Substitutions in a nanobody against a Mycobacteroides Tox-PL protein

The target was a Tox-PL domain-containing protein from Mycobacteroides, possibly a single domain of it, and the binder was a nanobody.

Target sequence: MEAATGKQQVAATPSEIAKYLVDQGPGSHTVVGVDRAGDMAGHWFNAYYDGKKVWAVDGQTNEILGWPPDMDIPGHPVTNWDMGVPKE

Starting nanobody: QVQLQESGGGLVQPGGSLRLSCAASGFTSNNARLSWVRQAPGEGREWVSGITTYFGTPDYADSVKGRFTIARDNVKNTLYLLMDSLKSDDTAVYYCAKEDFESDSPYGRREYSWGQGTQVTVSS

Co-folded model of the target and the binder:
């Protein structure tokens, strides 16, 4: 996915991700990753701005959640967020 | 190899101020998270404040919001924590931490760097 899009991942807070998408405008989206404590595998989903709200869209489950989604797993809280941005 | 060194700790009275510095001896990429984390005697580590290098928006734990300010000097490759209105509860060893991505993949291997810490003591 990332190689085909010409994007890189950067550390970003949920608020920074939302602001970025709002600044890009309606229909904007990016791939968001989260890491979890305890050597738990991370998770990837899409952030999408419909012009009114930012949504999280899980590409594996097709679940649509509000922003920011609760990505904690019992015993394995989210420790970091990252997002795709254009390579410079 | 990146090394982090904290400085600026000391003994202060309640209501006092200190500025902590964290010098990095290597390159800091635009994809990193920089943080201050503290550990009081007999307690676990507590995240205090952080800033991302790409966007640069400061963030703070509720316990320090309005009293502490995180700042970064890209030229000096230095992270600061400006602490005002210090309380006895702020007594701790303060650590600087850096987390960044090593590869071009969207989920490259993360690297963590920690300093040795600097002691802040707020005496009543």
């Amino acid at each position: 996915m990332e190689a085909a899009t010409g994007k890189q991942q950067v550390a970003a807070t949920p608020s920074e991700i939302a602001k970025y998408l709002v600044d890009q405008g309606p229909g904007s989206h990016t791939v968001v990753g989260v890491d979890r404590a305890g050597d738990m595998a991370g998770h990837w989903f899409n952030a999408y701005y419909d012009g009114k709200k930012v949504w999280a869209v899980d590409g594996q489950t097709n679940e649509i959640l509000g922003w920011p989604p609760d990505m904690d797993i019992p015993g394995h809280p989210v420790t970091n967020w990252d997002m795709g941005v254009p390579k410079e | 190899q990146v090394q982090l060194q904290e400085s600026g700790g000391g003994l202060v009275q309640p209501g006092g101020s200190l500025r902590l510095s964290c010098a990095a001896s290597g390159f800091t990429s635009n994809n990193a998270r920089l943080s201050w984390v503290r550990q009081a005697p007999g307690e676990g580590r507590e995240w205090v404040s952080g800033i991302t290098t790409y966007f640069g928006t400061p963030d703070y734990a509720d316990s320090v919001k309005g009293r502490f300010t995180i700042a970064r000097d890209n030229v000096k490759n230095t992270l600061y924590l400006l602490m005002d209105s210090l309380k006895s509860d702020d007594t701790a060893v303060y650590y600087c931490a850096k987390e960044d991505f090593e590869s071009d993949s969207p989920y490259g291997r993360r690297e963590y760097s920690w300093g040795q810490g600097t002691q802040v003591t707020v005496s009543s």

The target's site consisted mostly of strands, which carried Gln9, Val10, Asp35, Trp44, Asn80, Asp82, Met83 and Val85, with Glu16 and Tyr20 on a helix. Both chains are numbered sequentially, without an antibody scheme. Every structure and outcome here reflects a computed view of the interface, and none was measured in a lab. Each variant was compared with its parent, the best design up to that point.

The first variant was N31W/Y54E/T57K. The binder's Asn31, in CDR1, lay against target Val10 and shared a backbone hydrogen bond with Ala11. In CDR2, Tyr54 covered target Val10 and Val85, and Thr57 hydrogen-bonded to Glu16. The prediction was that these substitutions left the nanobody binding far less tightly. No reliable pose emerged, but a carboxylate would be a poor neighbour for valines, and tryptophan may have crowded the backbone contact.

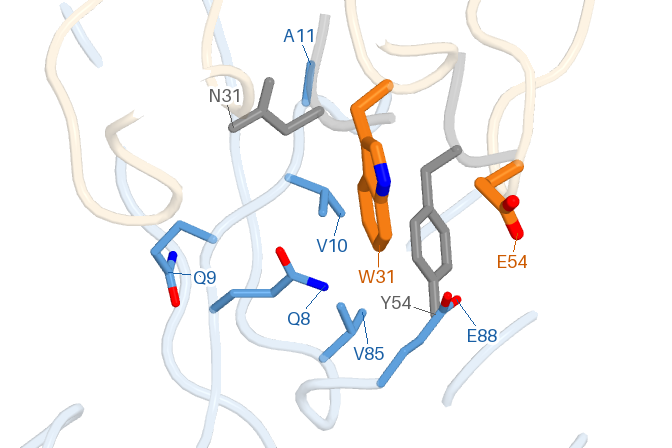
N31W and Y54E by target Val10, Ala11 and Val85, with old side chains gray, new ones orange and target residues blue. Throughout, dashed lines are the polar contacts of just the one model drawn; the text counts only contacts that most of the models share.

Next came A32F/R33W/P106R. In CDR1, Ala32 grazed target Ala11 and Arg33 hydrogen-bonded to Asn80, while Pro106 in CDR3 rested on target Gln9 and Trp44. Predicted binding was greatly diminished, and the placement was uncertain. Exchanging a compact ring against tryptophan for a long, charged chain was one plausible cause.

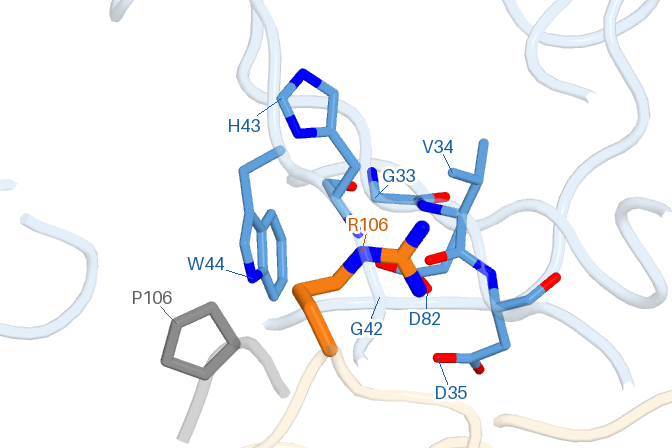
P106R near target Asp35, Trp44 and Asp82.

D104E/Y107R/R110I altered only CDR3. Asp104 had skimmed target Lys7 and Lys87, Tyr107 had leaned on Gly42 and Trp44, and Arg110 had formed a salt bridge with Asp35. The set shifted computed binding unfavorably. The new contacts could not be read, though isoleucine could not have kept the salt bridge, which may have contributed.

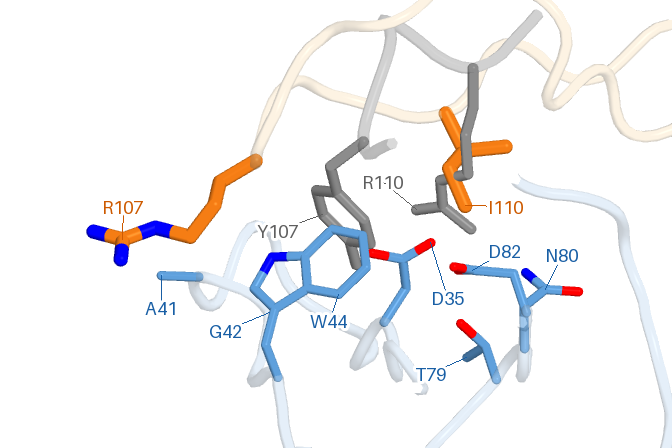
Y107R and R110I with target Asp35, Gly42 and Trp44.

R33Y/D104Y/Y107R replaced the arginine bonded to target Asn80, the aspartate near Lys7 and Lys87, and the tyrosine on Gly42 and Trp44. With these applied, binding was predicted to go down sharply. There was no dependable structure to show which substitution was responsible.

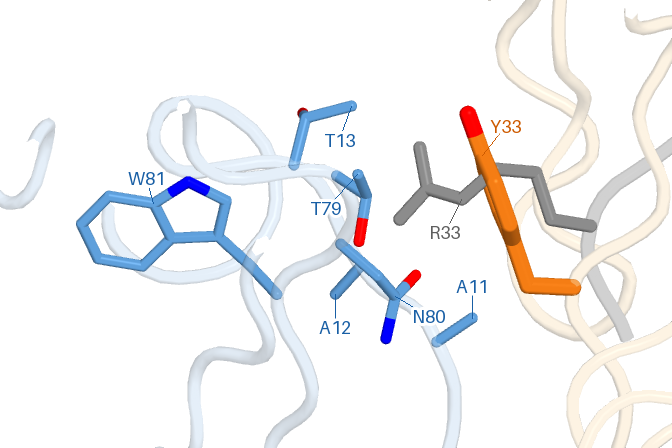
R33Y beside target Thr79, Asn80 and Trp81.

N30R changed a CDR1 asparagine that only brushed target Gln8, Val10 and Glu88. As modelled, it left the nanobody binding much less tightly, with no settled pose. Arginine near a glutamate looked chemically reasonable, and the parent's contacts did not explain the loss.

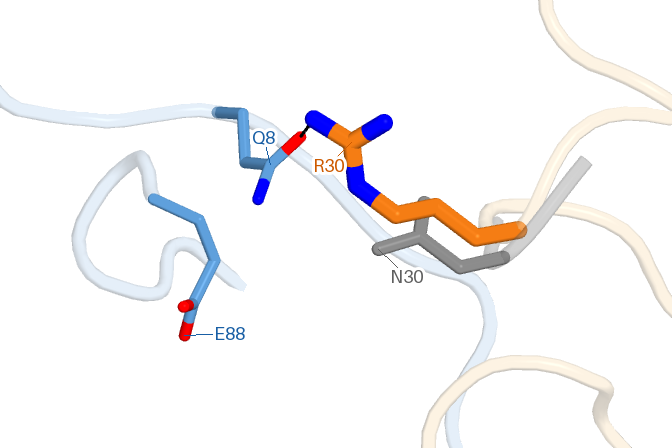
N30R with target Gln8 and Glu88.

N30R/F101A/Y107G, still made from the starting design, combined that substitution with the removal of two CDR3 rings: Phe101, which lay on target Asp82, and Tyr107, on Gly42 and Trp44. Predicted binding was enhanced, and this variant became the parent. Arg30 rested against target Glu88, Ala101 made no persistent contact, and the Gly107 backbone hydrogen-bonded to target Asp82.

Neighbouring contacts also changed. Binder Pro106 reached target Val31, Arg109 settled against Asp35 as Arg110 lost its salt bridge there, and Asn31 traded its bond with Ala11 for one to the Gln9 backbone. Since N30R alone had scored poorly, one or both CDR3 substitutions made the difference, perhaps by letting a slimmer loop bring its backbone closer to the target.

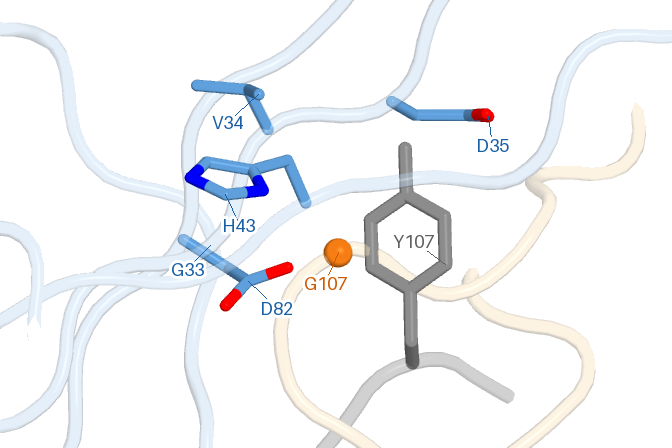
Y107G near target Gly33, Asp35 and Asp82, with the old binder laid onto the new pose.

In Y54F/E99Y/E102S, the outgoing Tyr54 covered target Val10 and Val85. In CDR3, Glu99 scarcely reached target Thr79 and Asn80, and Glu102 had no lasting partner. Computed binding shifted very favorably, and all three were carried forward. Phe54 stayed on the valines, Tyr99 lay against target Asp35 and Asn80, and Ser102 grazed Gln9. Binder Ser103 gained a main-chain hydrogen bond with target Gln9, while Asn31 lost its bond to that residue and Arg109 lost bonds to the Gly38 and Met40 backbones. Shedding negative charge near an acidic surface may have helped, as may the new ring at 99, but the effects could not be separated.

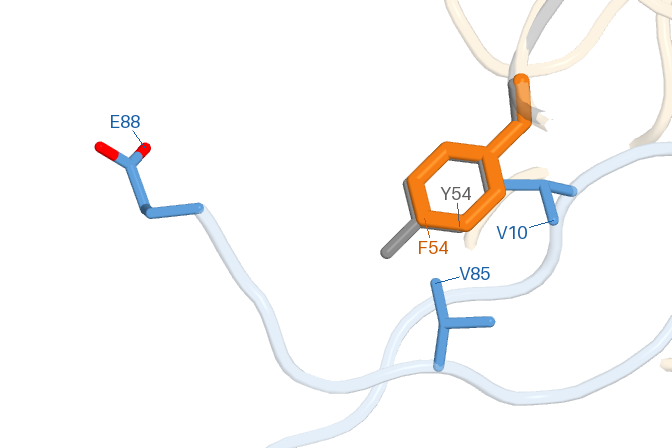
Y54F with target Val10, Val85 and Glu88.

T52D/F55I/S103G followed. In CDR2, Thr52 sat against target Ala11 and Ala12 and hydrogen-bonded to Glu16, and Phe55 nestled among Ala12, Glu16, Tyr20 and Met83. Binder Ser103 paired with the Gln9 backbone. Binding was predicted to fall steeply, and no trustworthy pose remained. Aspartate probably repelled target Glu16, and isoleucine may have fitted poorly where a flat ring had been.

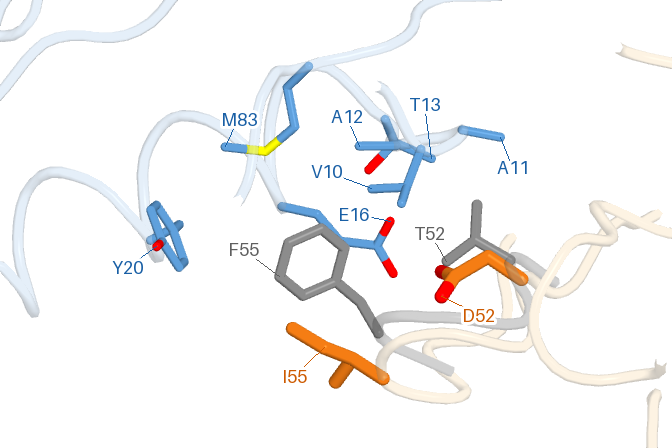
F55I and T52D among target Ala12, Glu16, Tyr20 and Met83.

F55R on its own replaced the ring lying on target Ala12, Glu16, Tyr20 and Met83. It was expected to leave the nanobody binding far less tightly. The complex was poorly defined, but the result suggested that a possible charge pair with Glu16 could not repay the loss of aromatic packing.

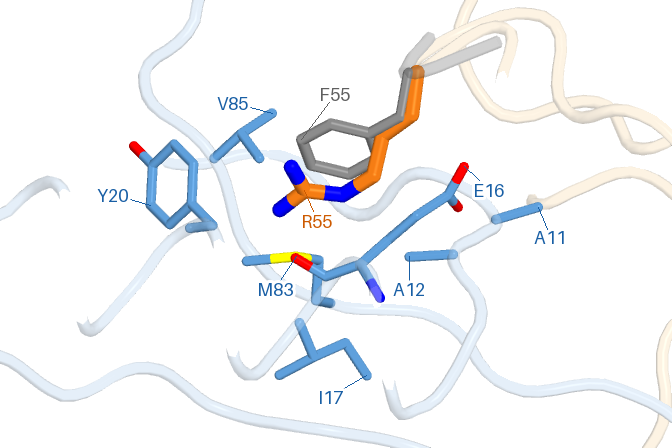
F55R by target Glu16, Tyr20 and Met83.

N31F/T52L/T57W put larger, greasier side chains in place of Asn31, which touched target Val10, and the two threonines bonded to Glu16. Modelled binding was severely diminished, with no clear docking. Both hydroxyls were gone, so the target glutamate probably lost well-placed partners, and the added bulk may not have fitted.

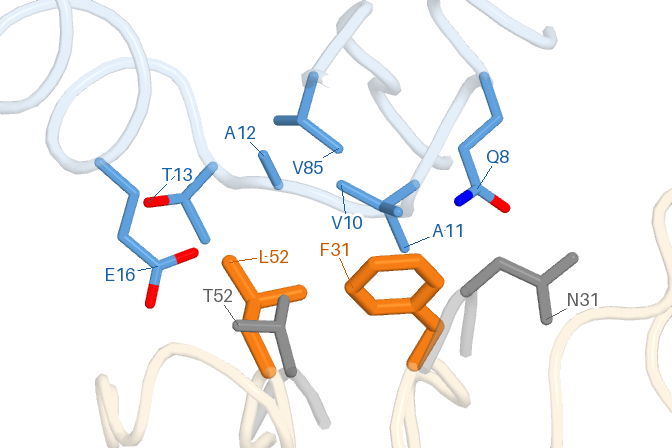
N31F and T52L near target Val10, Ala11 and Glu16.

G108H added a side chain to a CDR3 glycine that was in only glancing contact with target Asp82. It shifted predicted binding favorably and joined the parent. The histidine merely brushed target Asp35, Gly42 and Asp82, but its neighbour Arg109 gained a backbone hydrogen bond to Asp35. The benefit may therefore have been indirect, with a less flexible residue steadying the loop.

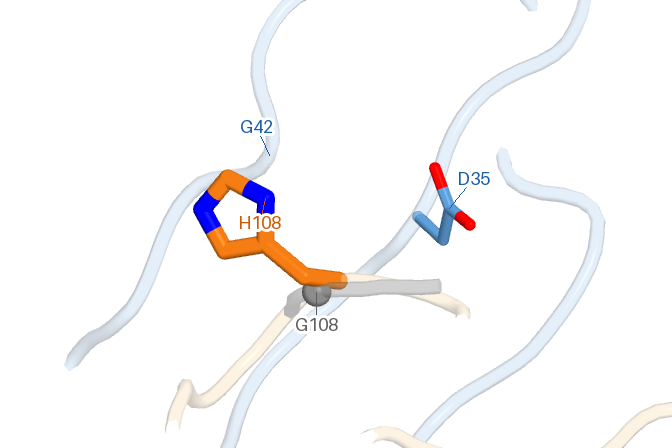
G108H beside target Asp35 and Gly42.

R33Q/F54V/S103N changed Arg33, by then only lightly touching target Ala11, Thr79 and Asn80, along with Phe54 on the target valines and Ser103 at Gln9. Computed binding went down heavily, and the pose became unreliable. Valine may have been too short to span Val10 and Val85, although the other substitutions could also have mattered.

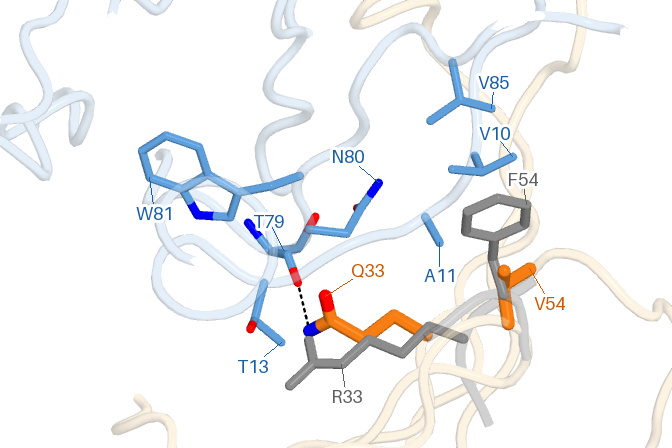
R33Q and F54V with target Val10, Asn80 and Val85.

F55R/S102Y/G107Q replaced the ring beside target Tyr20, the serine skimming Gln9 and the glycine bonded to Asp82. In the prediction, the nanobody bound much less tightly and could not be placed with confidence. F55R had been damaging alone and may have sufficed here, so little could be learned about the other two.

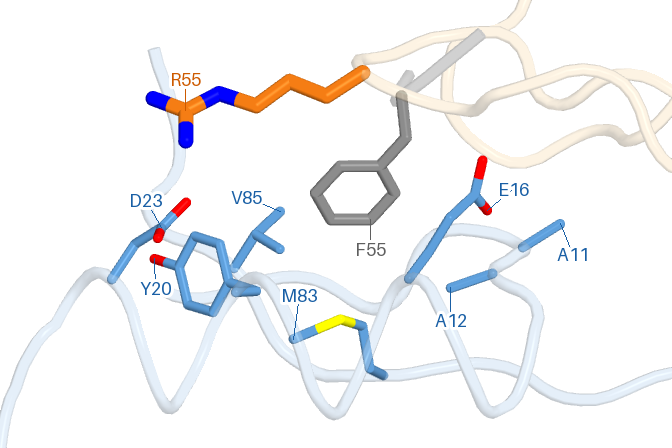
F55R among target Ala12, Glu16, Tyr20 and Met83.

F55Q/Y99F/Y112W altered the same ring and two CDR3 tyrosines. In this parent, Tyr99 lay on target Asp35 and Asn80 and hydrogen-bonded to Asp35, while Tyr112 just reached Asn80. Predicted binding was greatly diminished, and the nanobody moved on the target. Gln55 touched Glu16 and bonded to its backbone but no longer engaged Ala12, Tyr20 or Met83. Phe99 kept target Asn80 and lost Asp35, and Trp112 also rested on Asn80. Binder Ser103 lost its bond to Gln9, and Pro106 came away from Gln9 and Val31. Losing the ring at 55, the hydroxyl at 99, or both may have loosened the anchors that kept CDR3 in register.

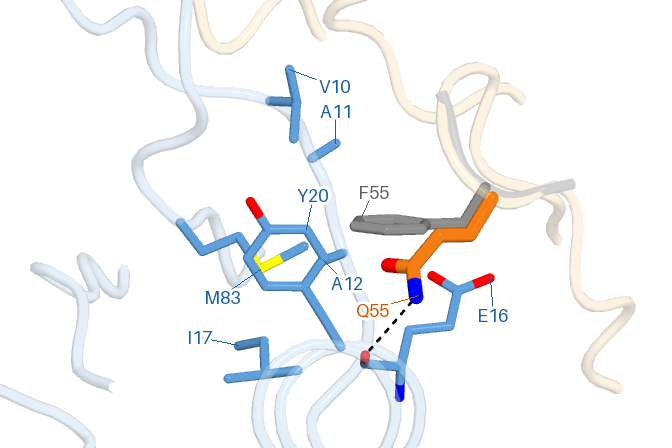
F55Q with target Ala12, Glu16, Tyr20 and Met83.

F55Y/T57R/G107R added a hydroxyl to the ring beside target Tyr20 and Met83, and put arginines where Thr57 bonded to Glu16 and Gly107 to Asp82. Modelled binding shifted very unfavorably, leaving no credible pose. Both arginines were introduced near target acids, which suggested that matching charge was not enough where short residues had fitted closely. Tyrosine at 55 could not be judged separately.

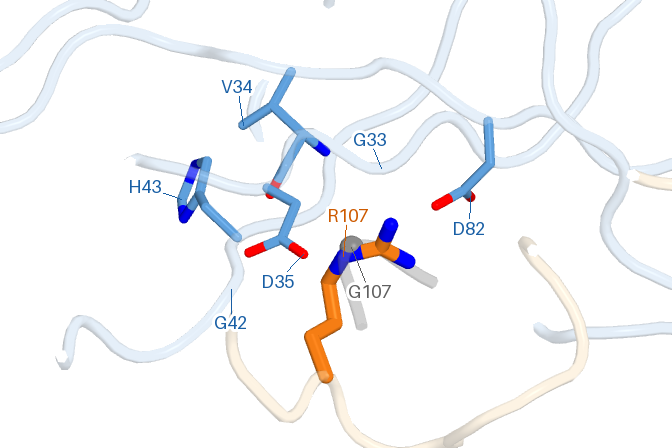
G107R near target Asp35, His43 and Asp82.

A32F/S102D/G107P changed two residues in faint contact with target Ala11 and Gln9, respectively, and the glycine bonded to Asp82. Binding was predicted to drop a long way, and the geometry was unresolved. Proline has no backbone NH to donate to a carboxylate, which offered a likely reason, though bulk at 32 or renewed negative charge at 102 could have contributed.

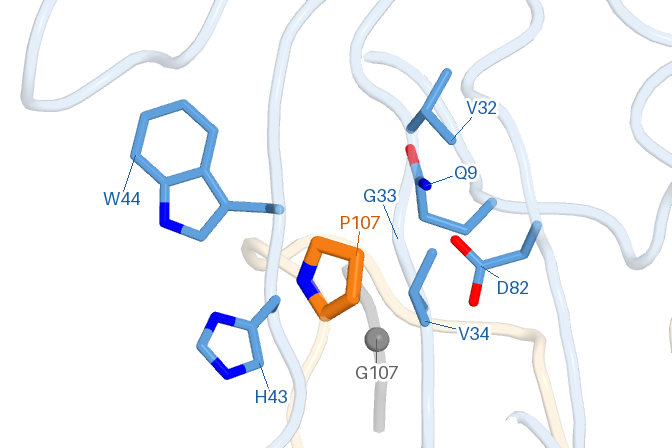
G107P with target Gly33, Trp44 and Asp82.

The best design overall carried N30R/Y54F/E99Y/F101A/E102S/Y107G/G108H. It had a confidently modelled interface and was predicted to bind far better than the starting nanobody.

Final sequence: QVQLQESGGGLVQPGGSLRLSCAASGFTSRNARLSWVRQAPGEGREWVSGITTFFGTPDYADSVKGRFTIARDNVKNTLYLLMDSLKSDDTAVYYCAKYDASSDSPGHRREYSWGQGTQVTVSS

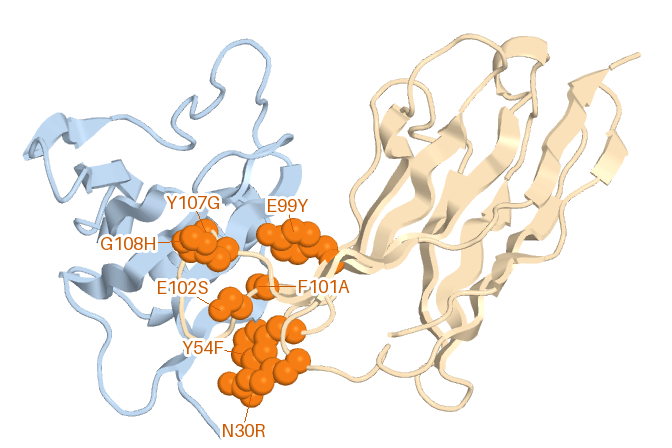
The final complex, with the target pale blue, the binder pale orange and side chains that differ from the start as orange spheres.

In CDR2, the predictions favored aromatic rings on the target's nonpolar patches: Phe54 over Val10 and Val85, and Phe55 among Ala12, Tyr20 and Met83. Every variant that replaced Phe55 fared far worse, though only arginine was tested alone. Beside these rings, the small hydroxyl-bearing Thr52 and Thr57 held target Glu16. In CDR1, Asn31 lay on target Val10, and Arg30 ended up with a salt bridge to Glu88 and hydrogen bonds to Gln8 and the Pro86 backbone, although it was accepted only alongside changes in CDR3.

In CDR3, the predictions favored a close-fitting loop that bonded through its backbone, with Ser103 to target Gln9, Gly107 to Asp82, and Arg109 to Asp35, apparently helped by His108. Pro106 supplied compact packing on target Val31 and Trp44, while Tyr99 and the Arg109 side chain gave Asp35 a hydrogen bond and a salt bridge. Mostly on the evidence of combined substitutions, the predictions disfavored acids at 52 or 54, bulky replacements for the threonines, loss of either CDR2 ring, and long side chains or proline in place of Gly107.